# Redesigning a minibinder, step by step

Our target is a DUF3426 domain-containing protein from unclassified Candidatus Rokubacteria.

Target sequence: MRARALPLALVLLVLAAGAARAQNFGGARPEERLFSIQSETARTPSGDAVVRGFVENRGDAWVTRVVLLVEGLDAAGRVVGWAYVPVGGEIGPGARDWFDARAPALGATFRVRVHSFEYLPRGGG

Starting binder: MKLKKIKIRYAKMDLTKEQKKKLKKGVKVFVAYIKENPDVIYKSPPPAEYGVRLDDGSEIHMYYDKEKNIINVKLKRK

The structures and binding effects, however believable, are computed rather than measured.

## Valine 29 to threonine

The predicted interaction with the target benefits when we change the binder's valine 29 to threonine. In the first helix, valine rests against target Arg102 and Ala103. Threonine keeps the Arg102 contact and hydrogen-bonds to target Asp48, so a hydroxyl seems to suit this polar spot. This variant becomes the parent sequence.

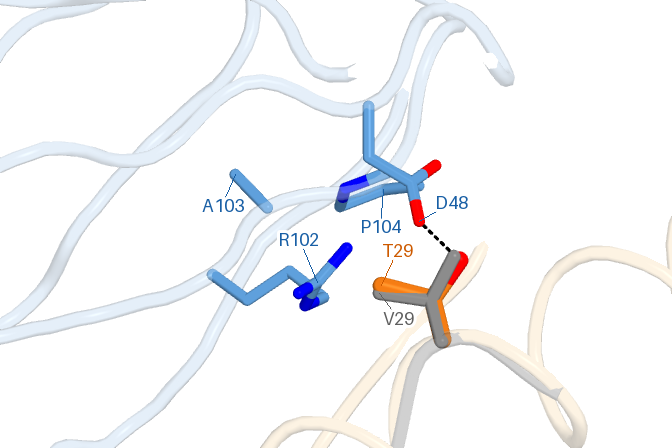
Valine 29 to threonine, overlaid near target Asp48 and Arg102, with the old side chain gray, the new one orange and target residues blue. Here and below, any dashes link polar atoms that lie close in one sampled model; only those that persist from model to model count as bonds in the text.

## Aspartate 14 to glutamate, tyrosine 50 to arginine

Now, when it comes to aspartate 14 to glutamate with tyrosine 50 to arginine, predicted binding gets better. Loop position 14 has no lasting target contact either way. On the binder's second strand, Arg50 still touches target Ala83 but trades tyrosine's contact with Pro104 for hydrogen bonds to the backbone of Arg102 and Ala103. Those may explain the gain, though the substitutions aren't separated. We keep both.

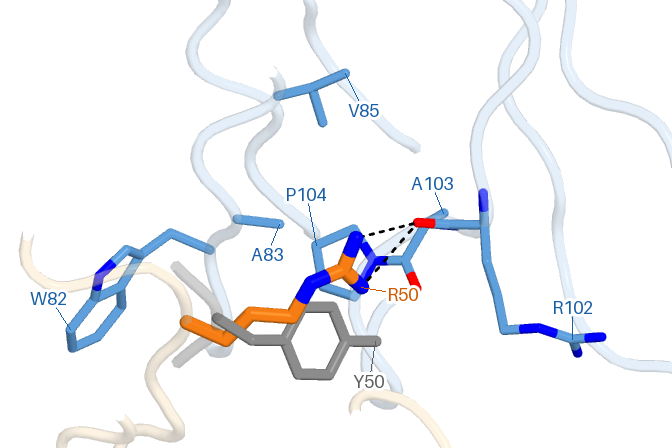
Tyrosine 50 to arginine, beside target Ala83, Arg102 and Ala103.

## Arginine 50 to threonine

I'd call arginine 50 to threonine a heavy loser for predicted binding. Threonine touches target Ala83 and hydrogen-bonds to Trp82's backbone, but the bonds to Arg102 and Ala103 disappear. It is probably too short to reach that loop. Arginine stays.

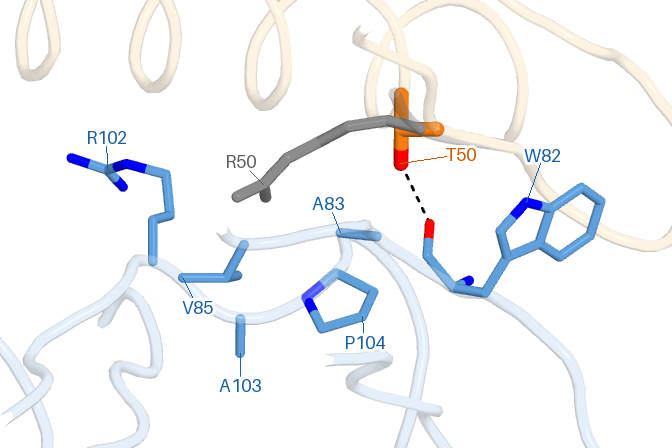
Arginine 50 to threonine, among target Trp82, Ala83 and Arg102.

## Lysine 25 to histidine, arginine 50 to methionine

With lysine 25 to histidine and arginine 50 to methionine, the modelled interaction benefits. Where the helix's lysine touches target Ala105, histidine lies against Pro104 and Leu106. Methionine gives up arginine's hydrogen bonds and nestles against target Ala83, Arg102 and Pro104. Binder Thr29 and Val52 also reach that proline, suggesting a shared nonpolar cluster. Both substitutions enter the parent sequence.

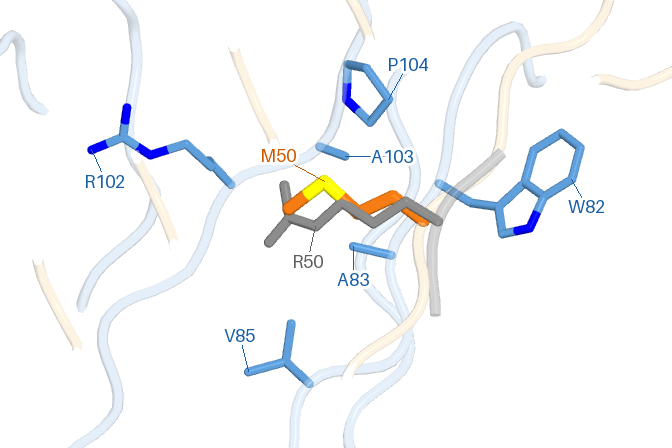
Arginine 50 to methionine, beside target Ala83, Arg102 and Pro104.

## Alanine 32 to aspartate, methionine 50 to arginine

For alanine 32 to aspartate with methionine 50 to arginine, predicted binding gets much worse. Alanine only grazes target Arg102; aspartate meets it but sits near target Asp48, inviting repulsion. Arg50 hydrogen-bonds to the target backbone but, along with binder His25 and Thr29, loses Pro104. We keep neither.

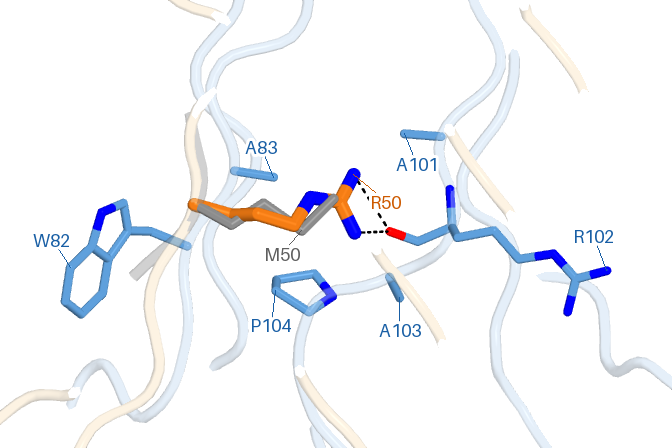
Methionine 50 to arginine, near target Ala83, Arg102 and Pro104.

## Threonine 29 to methionine, arginine 53 to tyrosine

I'd call threonine 29 to methionine with arginine 53 to tyrosine a big loser in the prediction. Met29 leaves target Arg102 and adds Leu106. On the strand, Tyr53 keeps the backbone pairing with target Val80 and touches Trp82, but loses arginine's hydrogen bond to Val79. The binder shifts and its His25 disengages; either substitution could be responsible. The parent sequence stands.

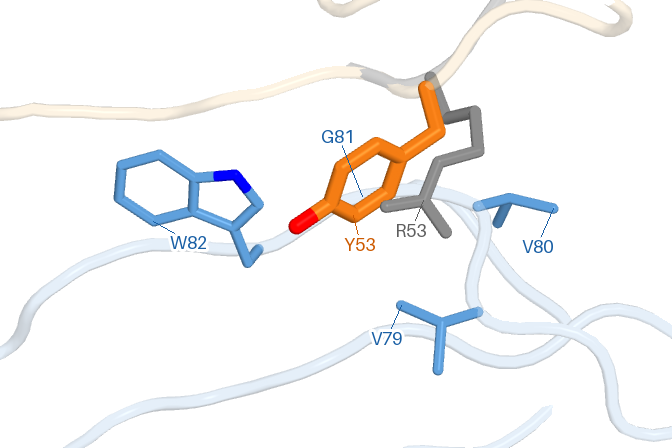
Arginine 53 to tyrosine, beside target Val79, Val80 and Trp82.

## Histidine 25 to tyrosine, asparagine 37 to lysine

Under histidine 25 to tyrosine and asparagine 37 to lysine, the computed interaction suffers badly. Tyr25 holds target Leu106 but swaps Pro104 for Ala105, and the binder moves, perhaps to accommodate the larger ring. Loop position 37 loses only a faint contact with target Asp100. Both are dropped.

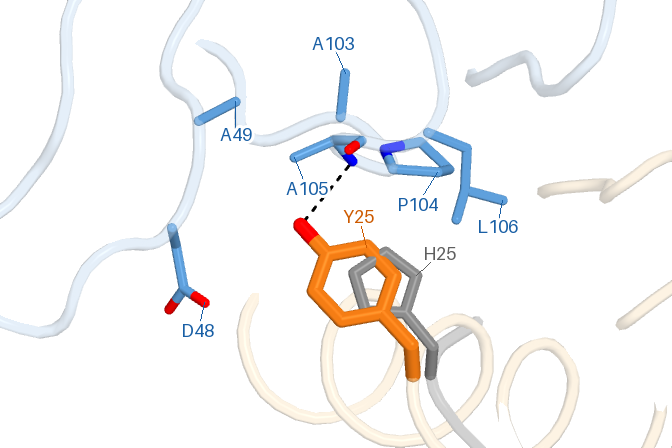
Histidine 25 to tyrosine, near target Pro104, Ala105 and Leu106.

## Glutamate 36 to isoleucine, glycine 51 to phenylalanine

As for glutamate 36 to isoleucine with glycine 51 to phenylalanine, expected binding gets far worse. In the parent sequence, the helix's Glu36 forms a salt bridge with target Arg102, and Gly51 pairs backbone to backbone with target Trp82. The variant has no reliable placement, so lost charge and a crowded strand are only possibilities. We move on without them.

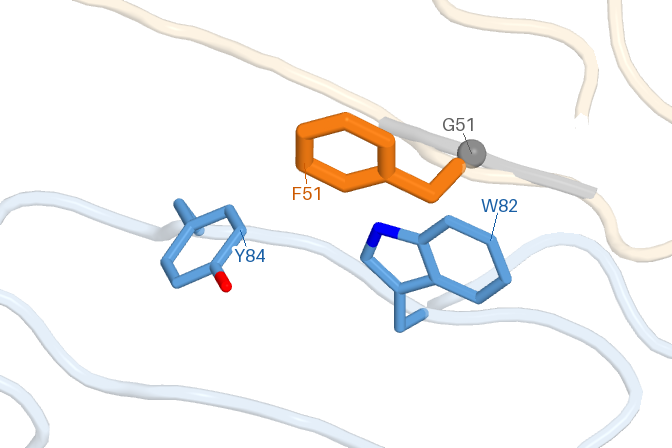
Glycine 51 to phenylalanine, laid onto the earlier pose beside target Trp82 and Tyr84.

## Glutamate 49 to methionine

I'd call glutamate 49 to methionine a major loser for modelled binding. This strand position keeps its backbone hydrogen bond to target Tyr84 but stops resting against it. Binder Met50 also loses target Arg102, and binder Glu59 loses target Trp82, so the disturbance seems to spread. Glutamate stays.

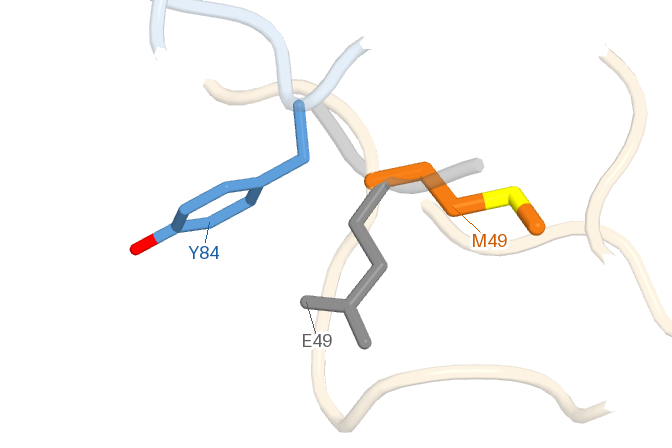
Glutamate 49 to methionine, beside target Tyr84.

## Proline 45 to asparagine, glutamate 49 to serine

The predicted interaction is essentially unaffected by proline 45 to asparagine with glutamate 49 to serine. Loop position 45 loosens its contact with target Arg65. Serine, like methionine, retains only the backbone bond to target Tyr84, so lost packing there can't by itself explain the previous step. Perhaps this position prefers polar side chains. The parent sequence is unchanged.

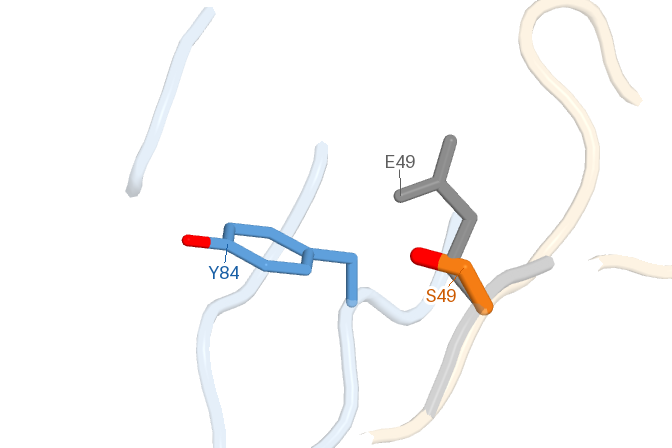
Glutamate 49 to serine, beside target Tyr84.

## Methionine 50 to arginine

Now, with methionine 50 to arginine alone, predicted binding gets worse. Arginine hydrogen-bonds to target Arg102's backbone, but Pro104 loses binder residues 25, 29, 50 and 52. Methionine apparently holds that cluster together, so it stays. The drop is smaller than when Asp32 comes along, suggesting that aspartate carries its own cost.

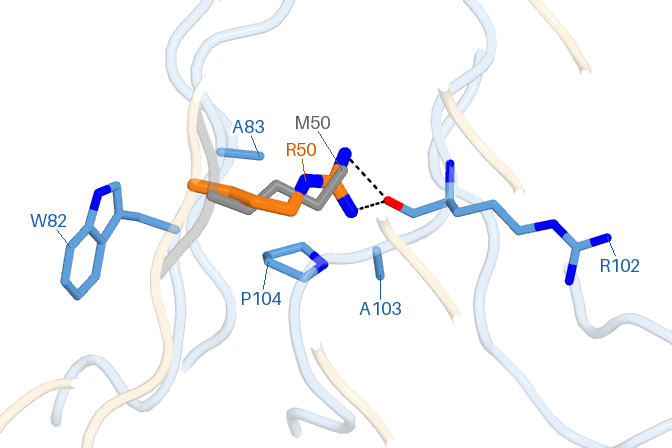
Methionine 50 to arginine, overlaid near target Arg102 and Pro104.

## Glutamate 36 to arginine, methionine 50 to isoleucine

I'd call glutamate 36 to arginine with methionine 50 to isoleucine a severe loser for computed binding. Reversing the charge moves the salt bridge from target Arg102 to Asp48. Branched Ile50 also leaves Arg102, picking up target Leu106. The binder shifts, and a new salt bridge evidently doesn't compensate. Neither carries forward.

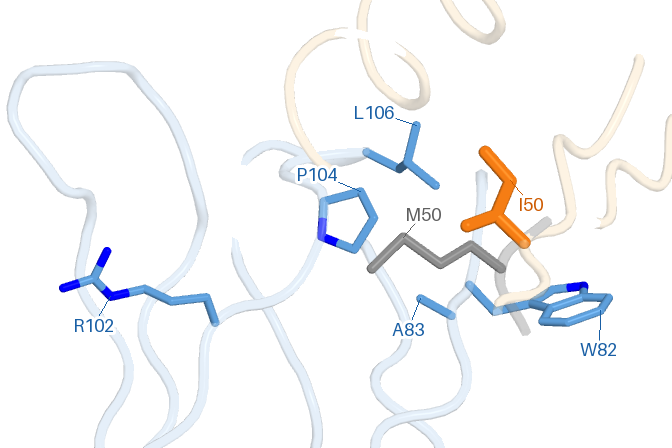
Methionine 50 to isoleucine, among target Ala83, Pro104 and Leu106.

## Methionine 50 to tyrosine, glutamate 59 to aspartate

With methionine 50 to tyrosine and glutamate 59 to aspartate, the expected interaction suffers. Tyrosine keeps methionine's partners, adding target Ala103 and a hydrogen bond to Arg102's backbone. On the third strand, Asp59 still touches target Trp82. Binder His25 loses target Leu106, but the contacts don't clearly explain the decline. We retain the parent sequence.

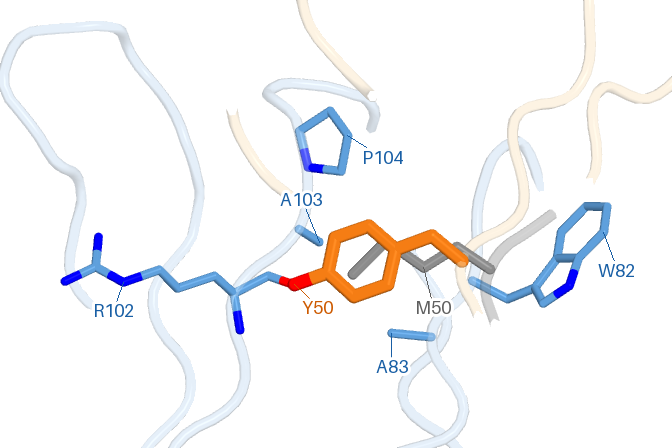
Methionine 50 to tyrosine, beside target Ala83, Arg102, Ala103 and Pro104.

## Tyrosine 33 to phenylalanine

When it comes to tyrosine 33 to phenylalanine, modelled binding gets much worse. Without its hydroxyl, this helix residue keeps target Arg102 and adds Val85 and Ala101, yet binder His25 loses target Pro104 and Leu106. The more hydrophobic ring may seat the helix differently. Tyrosine stays.

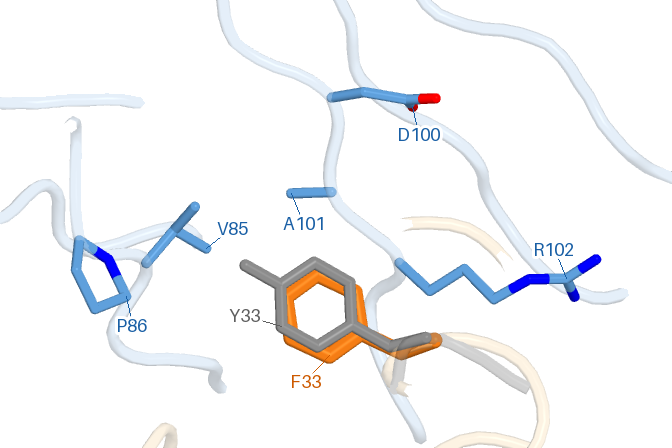
Tyrosine 33 to phenylalanine, near target Val85, Ala101 and Arg102.

## Histidine 25 to lysine, valine 52 to isoleucine

I'd call histidine 25 to lysine with valine 52 to isoleucine a big loser for predicted binding. Lysine abandons target Pro104 and Leu106 for a hydrogen bond to Ser46's backbone. On the strand, Ile52 adds target Leu106 to valine's Pro104 contact, apparently without replacing what histidine supplies. Both are set aside.

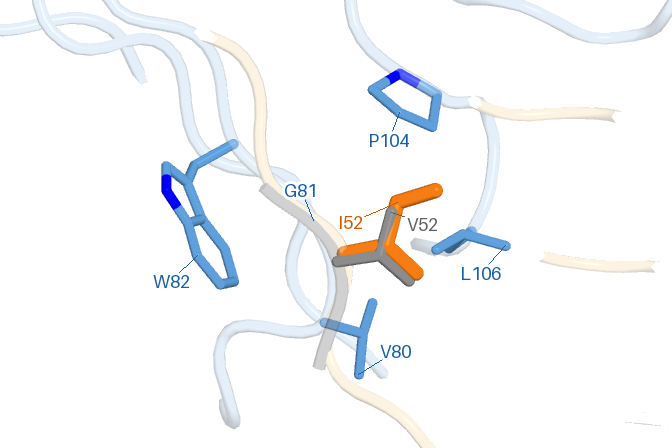
Valine 52 to isoleucine, beside target Pro104 and Leu106.

## Glycine 26 to valine, lysine 43 to arginine

The computed interaction suffers greatly with glycine 26 to valine and lysine 43 to arginine. Valine presses on target Pro104, which glycine only brushes, and may displace binder His25, which loses both its partners. In the second helix, position 43 gains just a fleeting touch of target Gly88 and Gly89. We keep neither.

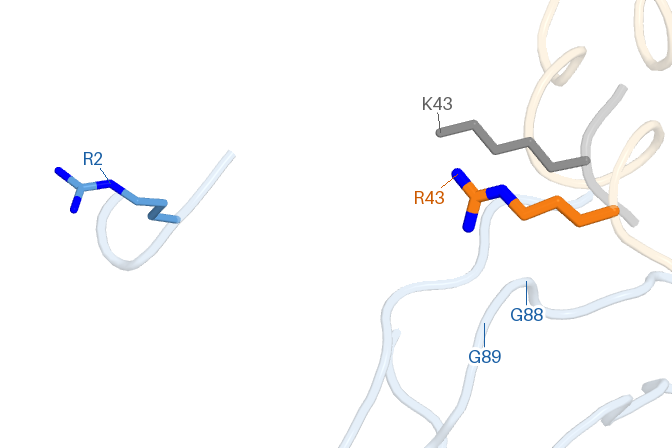
Lysine 43 to arginine, near target Gly88 and Gly89.

## Histidine 25 to lysine

For histidine 25 to lysine alone, predicted binding gets far worse. Lysine finds no lasting partner in place of target Pro104 and Leu106, and binder Met50 loses target Arg102. This isolates histidine's value: its compact ring probably fits the nonpolar patch better than a flexible, charged chain. Histidine stays.

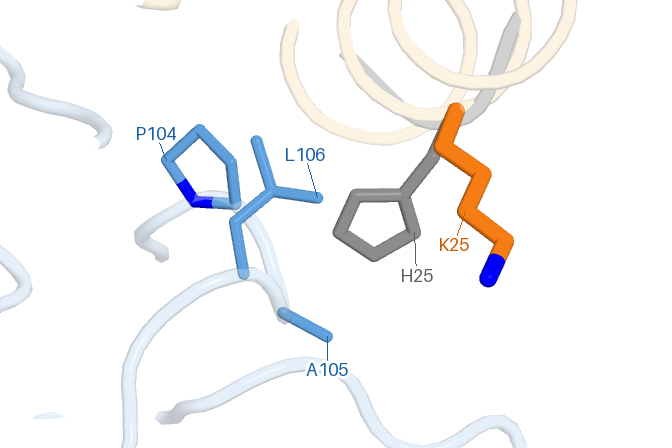
Histidine 25 to lysine, near target Pro104, Ala105 and Leu106.

## Glycine 51 to asparagine, glutamate 59 to leucine

I'd call glycine 51 to asparagine with glutamate 59 to leucine a heavy loser in the prediction. Both original residues meet target Trp82, and the variant can't be placed with confidence. That happens with both replacements of Gly51, hinting at little room there, though neither comes alone. The parent sequence stands.

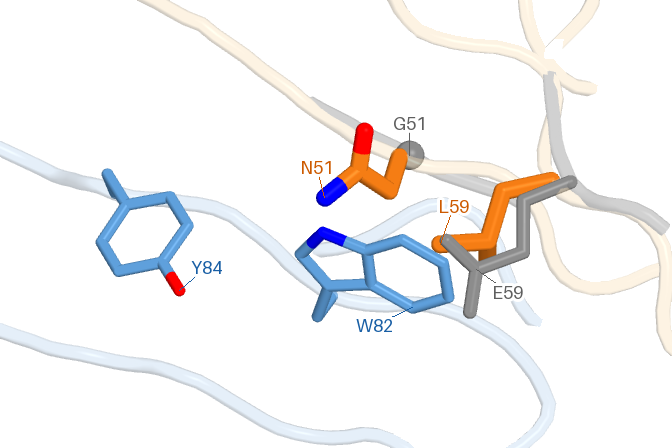
Glycine 51 to asparagine and glutamate 59 to leucine, laid onto the earlier pose near target Trp82 and Tyr84.

## What this target wants

The best design carries Glu14, His25, Thr29 and Met50. It is predicted to bind far better than the start, with a confidently modelled interface.

Final binder: MKLKKIKIRYAKMELTKEQKKKLKHGVKTFVAYIKENPDVIYKSPPPAEMGVRLDDGSEIHMYYDKEKNIINVKLKRK

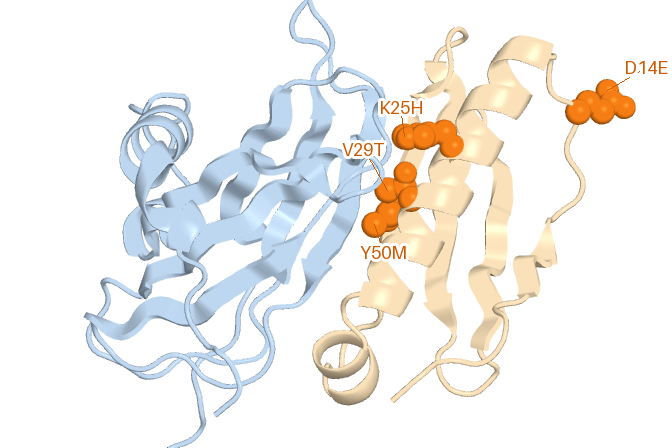
The final complex, with the target pale blue, the binder pale orange and changed side chains as orange spheres.

The predictions favor a binder strand whose residues 49, 51 and 53 pair with the backbone of target Tyr84, Trp82 and Val80, probably with a polar side chain at 49 and glycine at 51. Binder Glu59 and His61 also cover Trp82.

Around target Pro104, they favor a compact histidine ring at binder position 25, a small polar threonine at 29 and a long, nonpolar methionine at 50, supported by Val52. Target Arg102 is met by binder Tyr33, best with its hydroxyl, and by a negative charge at 36.

They disfavor lysine at 25, threonine or arginine in place of Met50 and, less certainly, bulk at 26 or 51 and an acid at 32. Above all, they favor keeping the Pro104 cluster intact over adding contacts that disturb it.